The target is the sulfate transporter/antisigma-factor antagonist STAS from Marinomonas.

Target sequence: MINCVKRDGVATIEIQGAFDFSCHKGFTEAIEKLKAEEVVRVDLSQTTYLDSSALGMLILLRDHVKVVNGSVVLFSPDETVNNALKMANFDRLFKIER

Starting nanobody (both chains are numbered sequentially): QVQLQESGGGSVQPGGSLTLSCAASGYTDGIIMTGWFRQAPGKENEGVAAILTARGSTTYADSVKGRFTISRDNAKDTVYLRMNSLKPEDTAIYYCASHVFDYDVGSLNKYWGQGTQVTVSS

Structure prediction before any mutation:
Amino acid sequence: MINCVKRDGVATIEIQGAFDFSCHKGFTEAIEKLKAEEVVRVDLSQTTYLDSSALGMLILLRDHVKVVNGSVVLFSPDETVNNALKMANFDRLFKIER
Amino acid sequence: QVQLQESGGGSVQPGGSLTLSCAASGYTDGIIMTGWFRQAPGKENEGVAAILTARGSTTYADSVKGRFTISRDNAKDTVYLRMNSLKPEDTAIYYCASHVFDYDVGSLNKYWGQGTQVTVSS
Repeated sequence: MINCVKRDGVATIEIQGAFDFSCHKGFTEAIEKLKAEEVVRVDLSQTTYLDSSALGMLILLRDHVKVVNGSVVLFSPDETVNNALKMANFDRLFKIER
Repeated sequence: QVQLQESGGGSVQPGGSLTLSCAASGYTDGIIMTGWFRQAPGKENEGVAAILTARGSTTYADSVKGRFTISRDNAKDTVYLRMNSLKPEDTAIYYCASHVFDYDVGSLNKYWGQGTQVTVSS
């Protein structure tokens, strides 16, 4: 469901399947493992769906990473997930990479 | 719904100390993180410190590490920022923000305080 991998000063939070309220504990645990990375990547390549709680969790991550002057990148959302992100104006808050 | 009220700001000479408070009221059981952010004139908002509720994990900006301490009093739903060895560069409006899960709706919402001024000058 939620996995965190760290390489070369980049932490990657991988989200498999639905990104919804059920992820909140795993997502918060991933945040607690961060150690001032310059970039935190959220890998959405295996994410099938996200809801309003997921959008809130991304804002939580952004605020946490901002404390250490890092940045958050959303990576490889499919069309459905990308459309949900754009409808919430998240392309203005995050860099979204395909 | 959560309301946040900052207090403890003021004027101090370089090297002085202040303690800021962020008192939360309303639906506080769902608070999962509270952070302090600051806005200096003509500068972008920047993060200062954050505390995660579950384990009390703390994070600090490099510019304040070793000088500032964030803590939480669970009984009073209040987060503190103890600021020691203050410098003119610390002059800003300080805001607290809390991220709160609403378990009834399954949403996570962010709430801000109104801000408190900290001025460090000779």

All structures and binding effects described here were computed, not measured.

The first trial, Leu52→Phe/Leu108→Val, ranked better than the starting design. In the binder's CDR2, Leu52 had touched only the target's Glu32, whereas the broader phenylalanine also reached Ile31 and His64. In CDR3, valine kept leucine's packing against the target's Gly56 and Met57. The binder's Arg55 traded its salt bridge with Glu32 for a backbone hydrogen bond. Fuller packing by the ring may explain the gain, though neither change was tested alone. Both were kept.

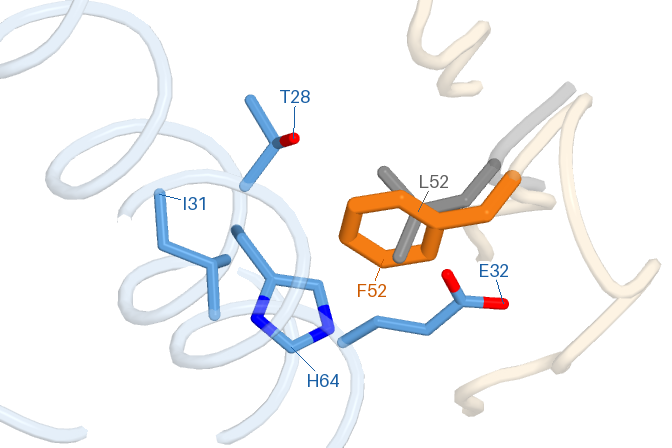
Leu52→Phe near the target's Ile31, Glu32 and His64, with the old side chain gray, the new one orange and target residues blue. Dashes in these pictures mark polar contacts in a single prediction; the text counts only contacts that most of the models share.

Thr59→Trp/Tyr103→Val came out far behind in the prediction. The binder's Thr59 had hydrogen-bonded to the target's His64 and rested against Val67, while Tyr103 only grazed the target's Phe21. The variant could not be placed reliably, so its contacts were unknown. Tryptophan may have been too bulky, but losing the tyrosine ring could also have mattered.

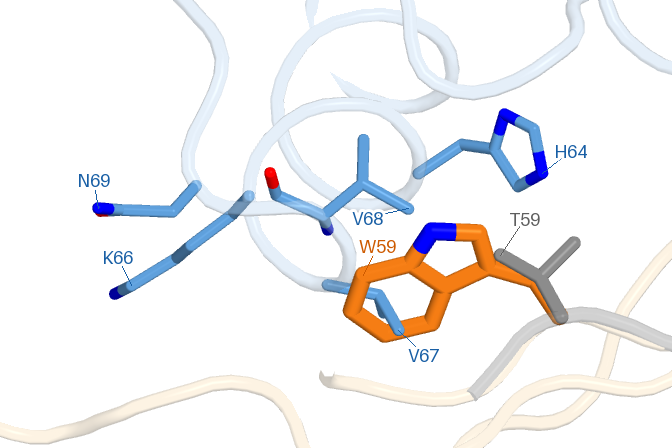
Thr59→Trp, laid onto the earlier pose, near the target's His64, Val67 and Val68.

Ile32→Leu/Phe52→Tyr ranked about level with the best design so far and was dropped. In CDR1, leucine kept isoleucine's contact with the target's Leu60 but lost Thr28. Tyrosine hydrogen-bonded to the target's His64, while the binder's Thr59 stopped doing so, suggesting an exchange of partners with no net benefit.

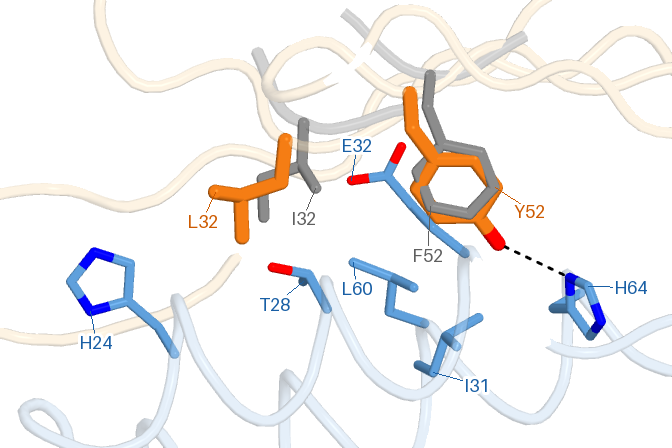
Ile32→Leu/Phe52→Tyr with the target's Thr28, Ile31, Glu32, Leu60 and His64.

Asp102→Thr made no real difference to the ranking and was not kept. This CDR3 aspartate had only brushed the target's Phe21, and threonine found no lasting partner, so the position probably contributed little.

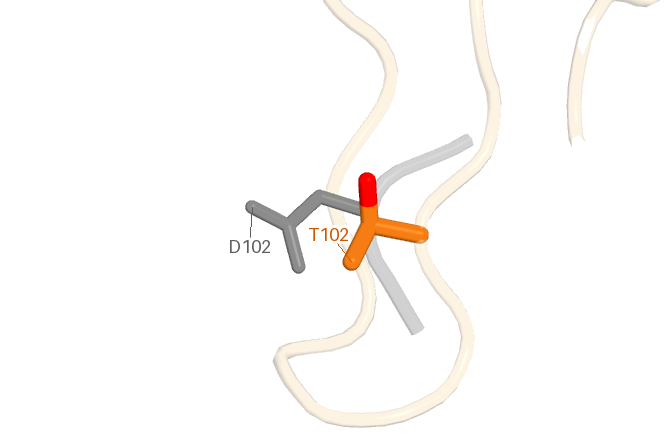
Asp102→Thr, with no target residue close enough to draw.

Gly106→Lys/Ser107→Glu was predicted to strengthen binding. Both original CDR3 residues had made only glancing contact with the target's Phe21 and Ser53. Lysine packed against Phe21, as its long hydrocarbon stem allows, and glutamate hydrogen-bonded to Ser52 and the backbone of Ser53. The binder's Tyr103 also gained contact with the target's His24. Longer side chains apparently bridged a gap, and the pair was carried forward.

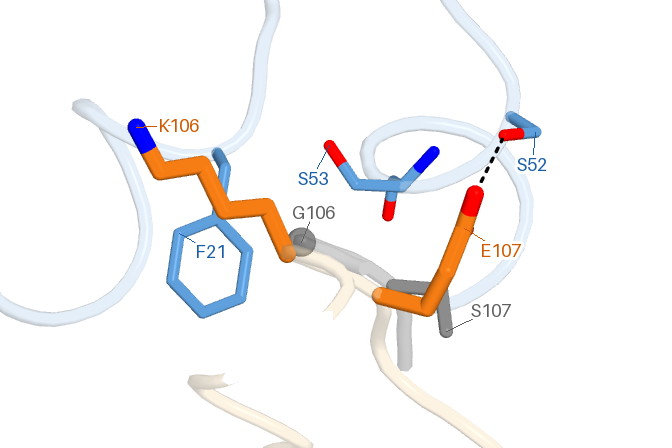
Gly106→Lys/Ser107→Glu beside the target's Phe21, Ser52 and Ser53.

The next trial, Ala54→Asp/Val108→Thr, ranked worse. Alanine in CDR2 had scarcely reached the target, and aspartate put a negative charge near its Glu29 and Glu32. Threonine, shaped like valine but polar, kept contact with the target's Gly56 and lost Phe21 and Met57. The binder's Phe101 and Tyr103 also lost their packing on Phe21. Charge repulsion and poorer hydrophobic packing were both plausible causes.

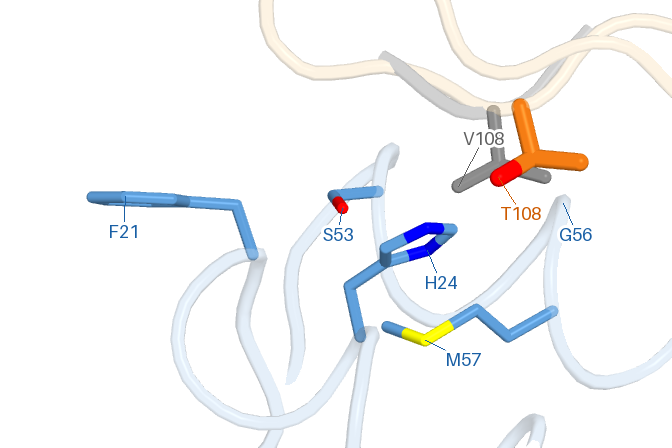
Val108→Thr near the target's Phe21, Gly56 and Met57.

With Tyr103→His, the prediction hardly moved, and tyrosine stayed. It had been lying against the target's Phe21 and His24 and hydrogen-bonding to the latter. Histidine retained only Phe21, suggesting that the His24 contacts were dispensable.

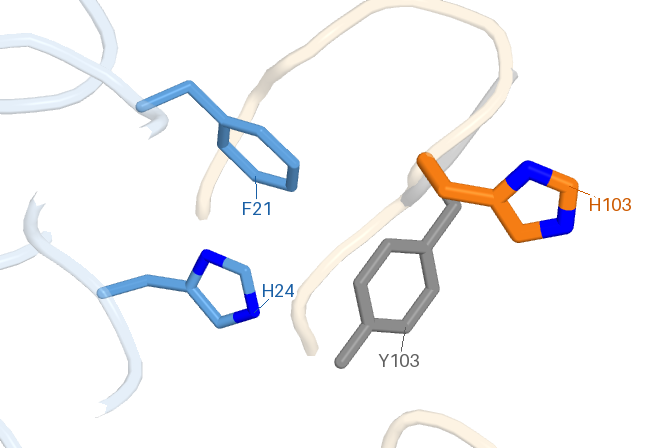
Tyr103→His beside the target's Phe21 and His24.

Ala50→Asp also ranked about the same and was set aside. Alanine in CDR2 had sat at the fringe of the target's His64 and Val67, and aspartate formed a hydrogen bond to His64. However, the binder lost the hydrogen bond from Asn45 to the target's Lys66 and those from the Arg55 and Ser57 backbones to Glu32, which may have offset the gain.

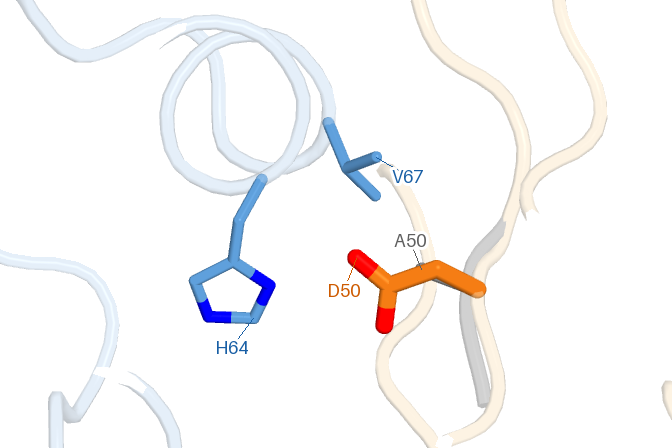
Ala50→Asp near the target's His64 and Val67.

Tyr103→Phe left predicted binding essentially unchanged, so tyrosine again remained. Without the hydroxyl, the ring still packed against the target's Phe21 but no longer engaged His24. As with histidine, a ring on Phe21 seemed sufficient.

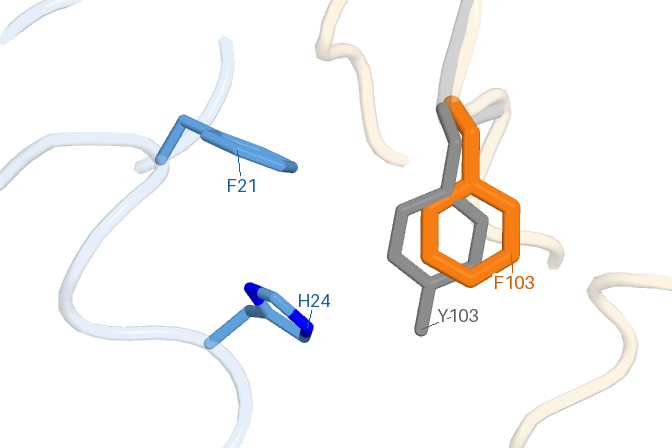
Tyr103→Phe beside the target's Phe21 and His24.

Ser57→Thr/Glu107→Trp was predicted to weaken binding. In CDR2, threonine reproduced serine's packing and hydrogen bonds with the target's Glu32. Tryptophan, however, gave up glutamate's hydrogen bonds to the target's Ser52 and Ser53 and made only marginal contact there. That loss was the likelier cause, and a new salt bridge from the binder's Arg55 to the target's Glu29 did not compensate.

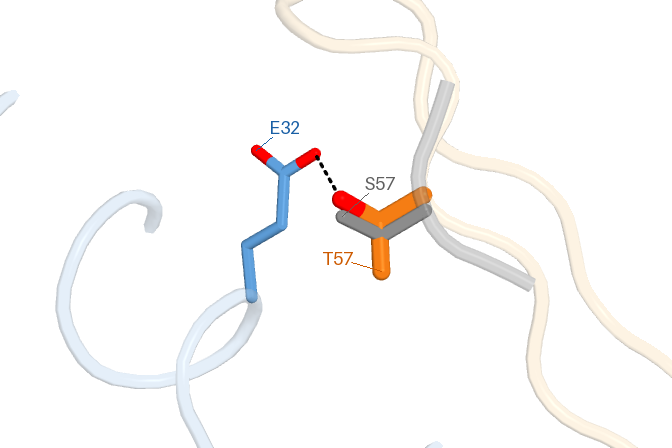
Ser57→Thr beside the target's Glu32.

Ala54→Pro/His99→Lys ranked far worse. The binder's Ala54 had been peripheral, but His99 in CDR3 had packed against the target's Ile59, Leu60 and Asp63 and hydrogen-bonded to Asp63. No dependable model of the complex emerged. Lysine's charge might seem suited to an aspartate, yet its flexible chain may have been a poor substitute for the ring. Proline could also have distorted CDR2.

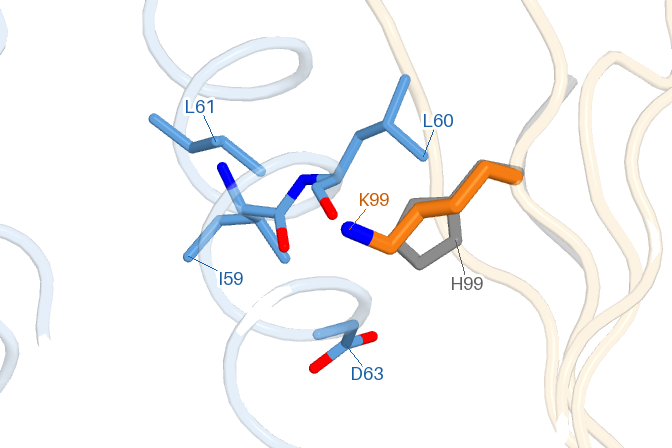
His99→Lys, laid onto the earlier pose, near the target's Ile59, Leu60 and Asp63.

His99→Asn/Lys106→Arg likewise fell far behind in the prediction. Asparagine preserved the hydrogen bond to the target's Asp63 and contact with Leu60, but no longer packed against Ile59 or Asp63. Arginine lay against the target's Phe21 as lysine had. The binder's backbone hydrogen bonds to Glu32 also disappeared. Although neither change was isolated, the result suggested that histidine's packing mattered beyond its hydrogen bond.

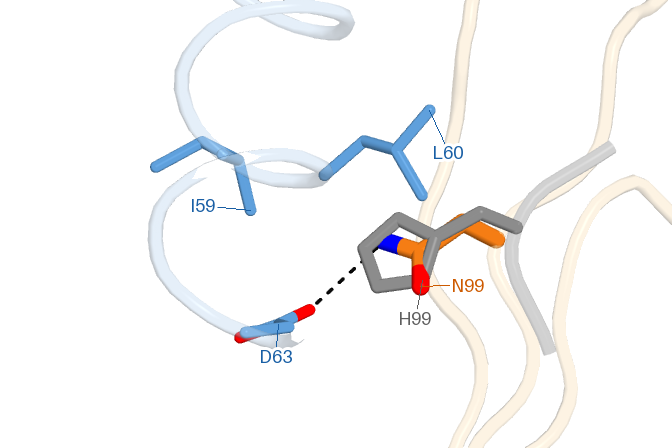
His99→Asn near the target's Ile59, Leu60 and Asp63.

Phe101→Leu came out ahead in the prediction and joined the best design so far. In CDR3, phenylalanine had contacted the target's Phe21, His24 and Thr28, and leucine kept Phe21 and His24 while losing Thr28. The contacts alone did not explain the gain, though a smaller hydrophobic side chain may have fitted more comfortably.

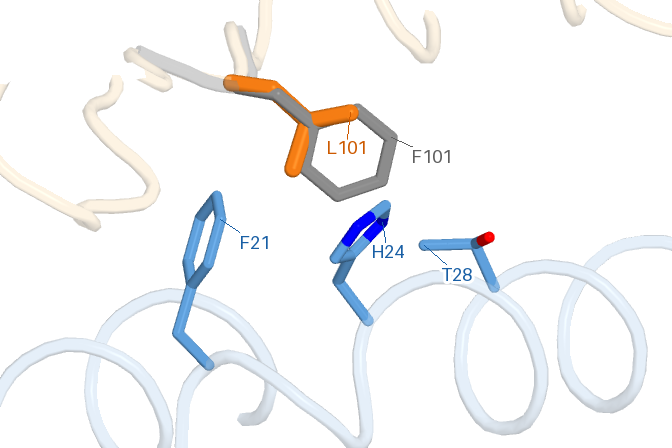
Phe101→Leu with the target's Phe21, His24 and Thr28.

For Thr59→Val, the ranking stayed much the same, and threonine was retained. Replacing its hydroxyl with a methyl removed the hydrogen bond to the target's His64, but valine packed against His64, Val67 and Val68. Either small, branched side chain seemed to suit this partly polar, partly hydrophobic spot.

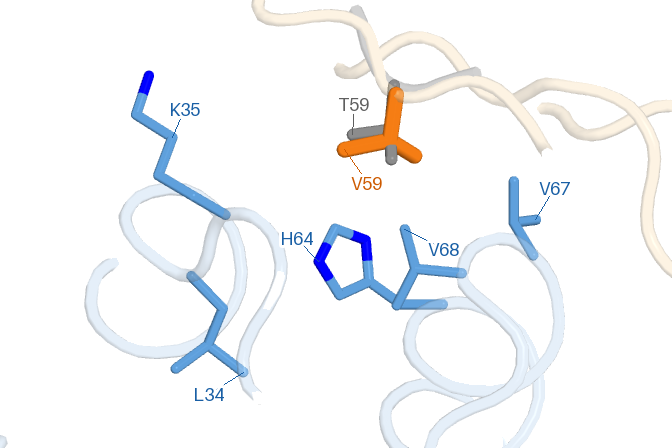
Thr59→Val near the target's His64, Val67 and Val68.

Glu107→Pro/Val108→Met ranked far worse. Proline lost glutamate's hydrogen bonds to the target's Ser52 and Ser53 and may have constrained the loop. Methionine kept valine's contacts with the target's Gly56 and Met57 and reached Leu60, but the binder's Ile32 lost its hold on Leu60. The binder's Asp62 also came near the like-charged Glu37 of the target, so several effects could have contributed.

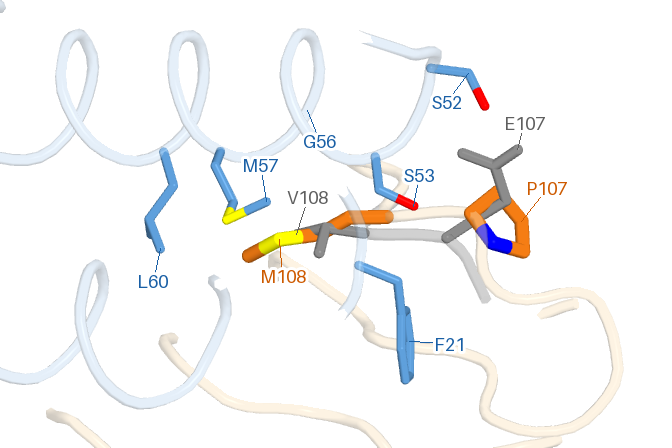
Glu107→Pro/Val108→Met with the target's Ser52, Ser53, Gly56, Met57 and Leu60.

Tyr103→Asp/Val105→Gly was predicted to weaken binding. Unlike the rings tried at binder position 103, aspartate made no stable contact with the target, and neighbouring Leu101 lost its packing on the target's Phe21. Val105 had made no steady contact, and glycine only skimmed Phe21. Poorer coverage of Phe21 or a floppier CDR3 could have accounted for the decline.

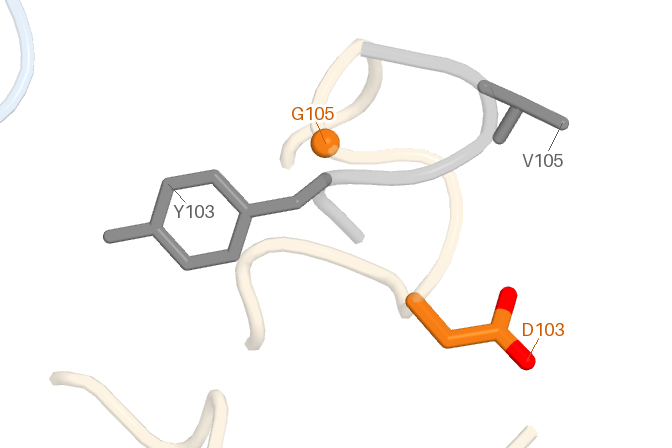
Tyr103→Asp/Val105→Gly, with the old binder laid onto the new pose and no target residue close enough to draw.

The best design overall carried Leu52→Phe/Phe101→Leu/Gly106→Lys/Ser107→Glu/Leu108→Val. It ranked far better than the starting design, and its interface was predicted with confidence.

Final sequence: QVQLQESGGGSVQPGGSLTLSCAASGYTDGIIMTGWFRQAPGKENEGVAAIFTARGSTTYADSVKGRFTISRDNAKDTVYLRMNSLKPEDTAIYYCASHVLDYDVKEVNKYWGQGTQVTVSS

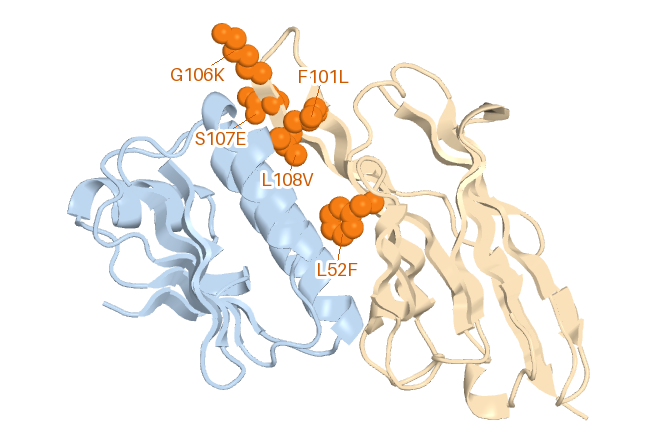
The final complex, with the target pale blue, the binder pale orange and side chains that differ from the start shown as orange spheres.

The predictions favored a binder that covered the hydrophobic parts of the target's helices and placed polar partners beside them. In CDR3, that meant His99 against the target's Ile59, Leu60 and Asp63, leucine at 101 and a ring at 103 against Phe21, and a compact hydrophobic residue at 108 against Gly56 and Met57. Binder Lys106 and Glu107 were favored as a pair, supplying packing on the target's Phe21 and hydrogen bonds to Ser52 and Ser53. In CDR2, the models favored an aromatic ring at 52 near the target's Ile31, Glu32 and His64, hydrogen bonds to Glu32 from positions 55 and 57, and a small, branched residue at 59. The binder's Ile32 and Met33 covered the target's Leu60, Phe37 and Asn45 met Lys66, and Lys110 formed a salt bridge with Asp63.

The predictions argued against replacing the binder's His99 or Glu107, removing the ring at 103, or putting a bulky residue at 59, an acid at 54 or a polar residue at 108. Each of these warnings came from paired changes, so the individual culprits remained uncertain.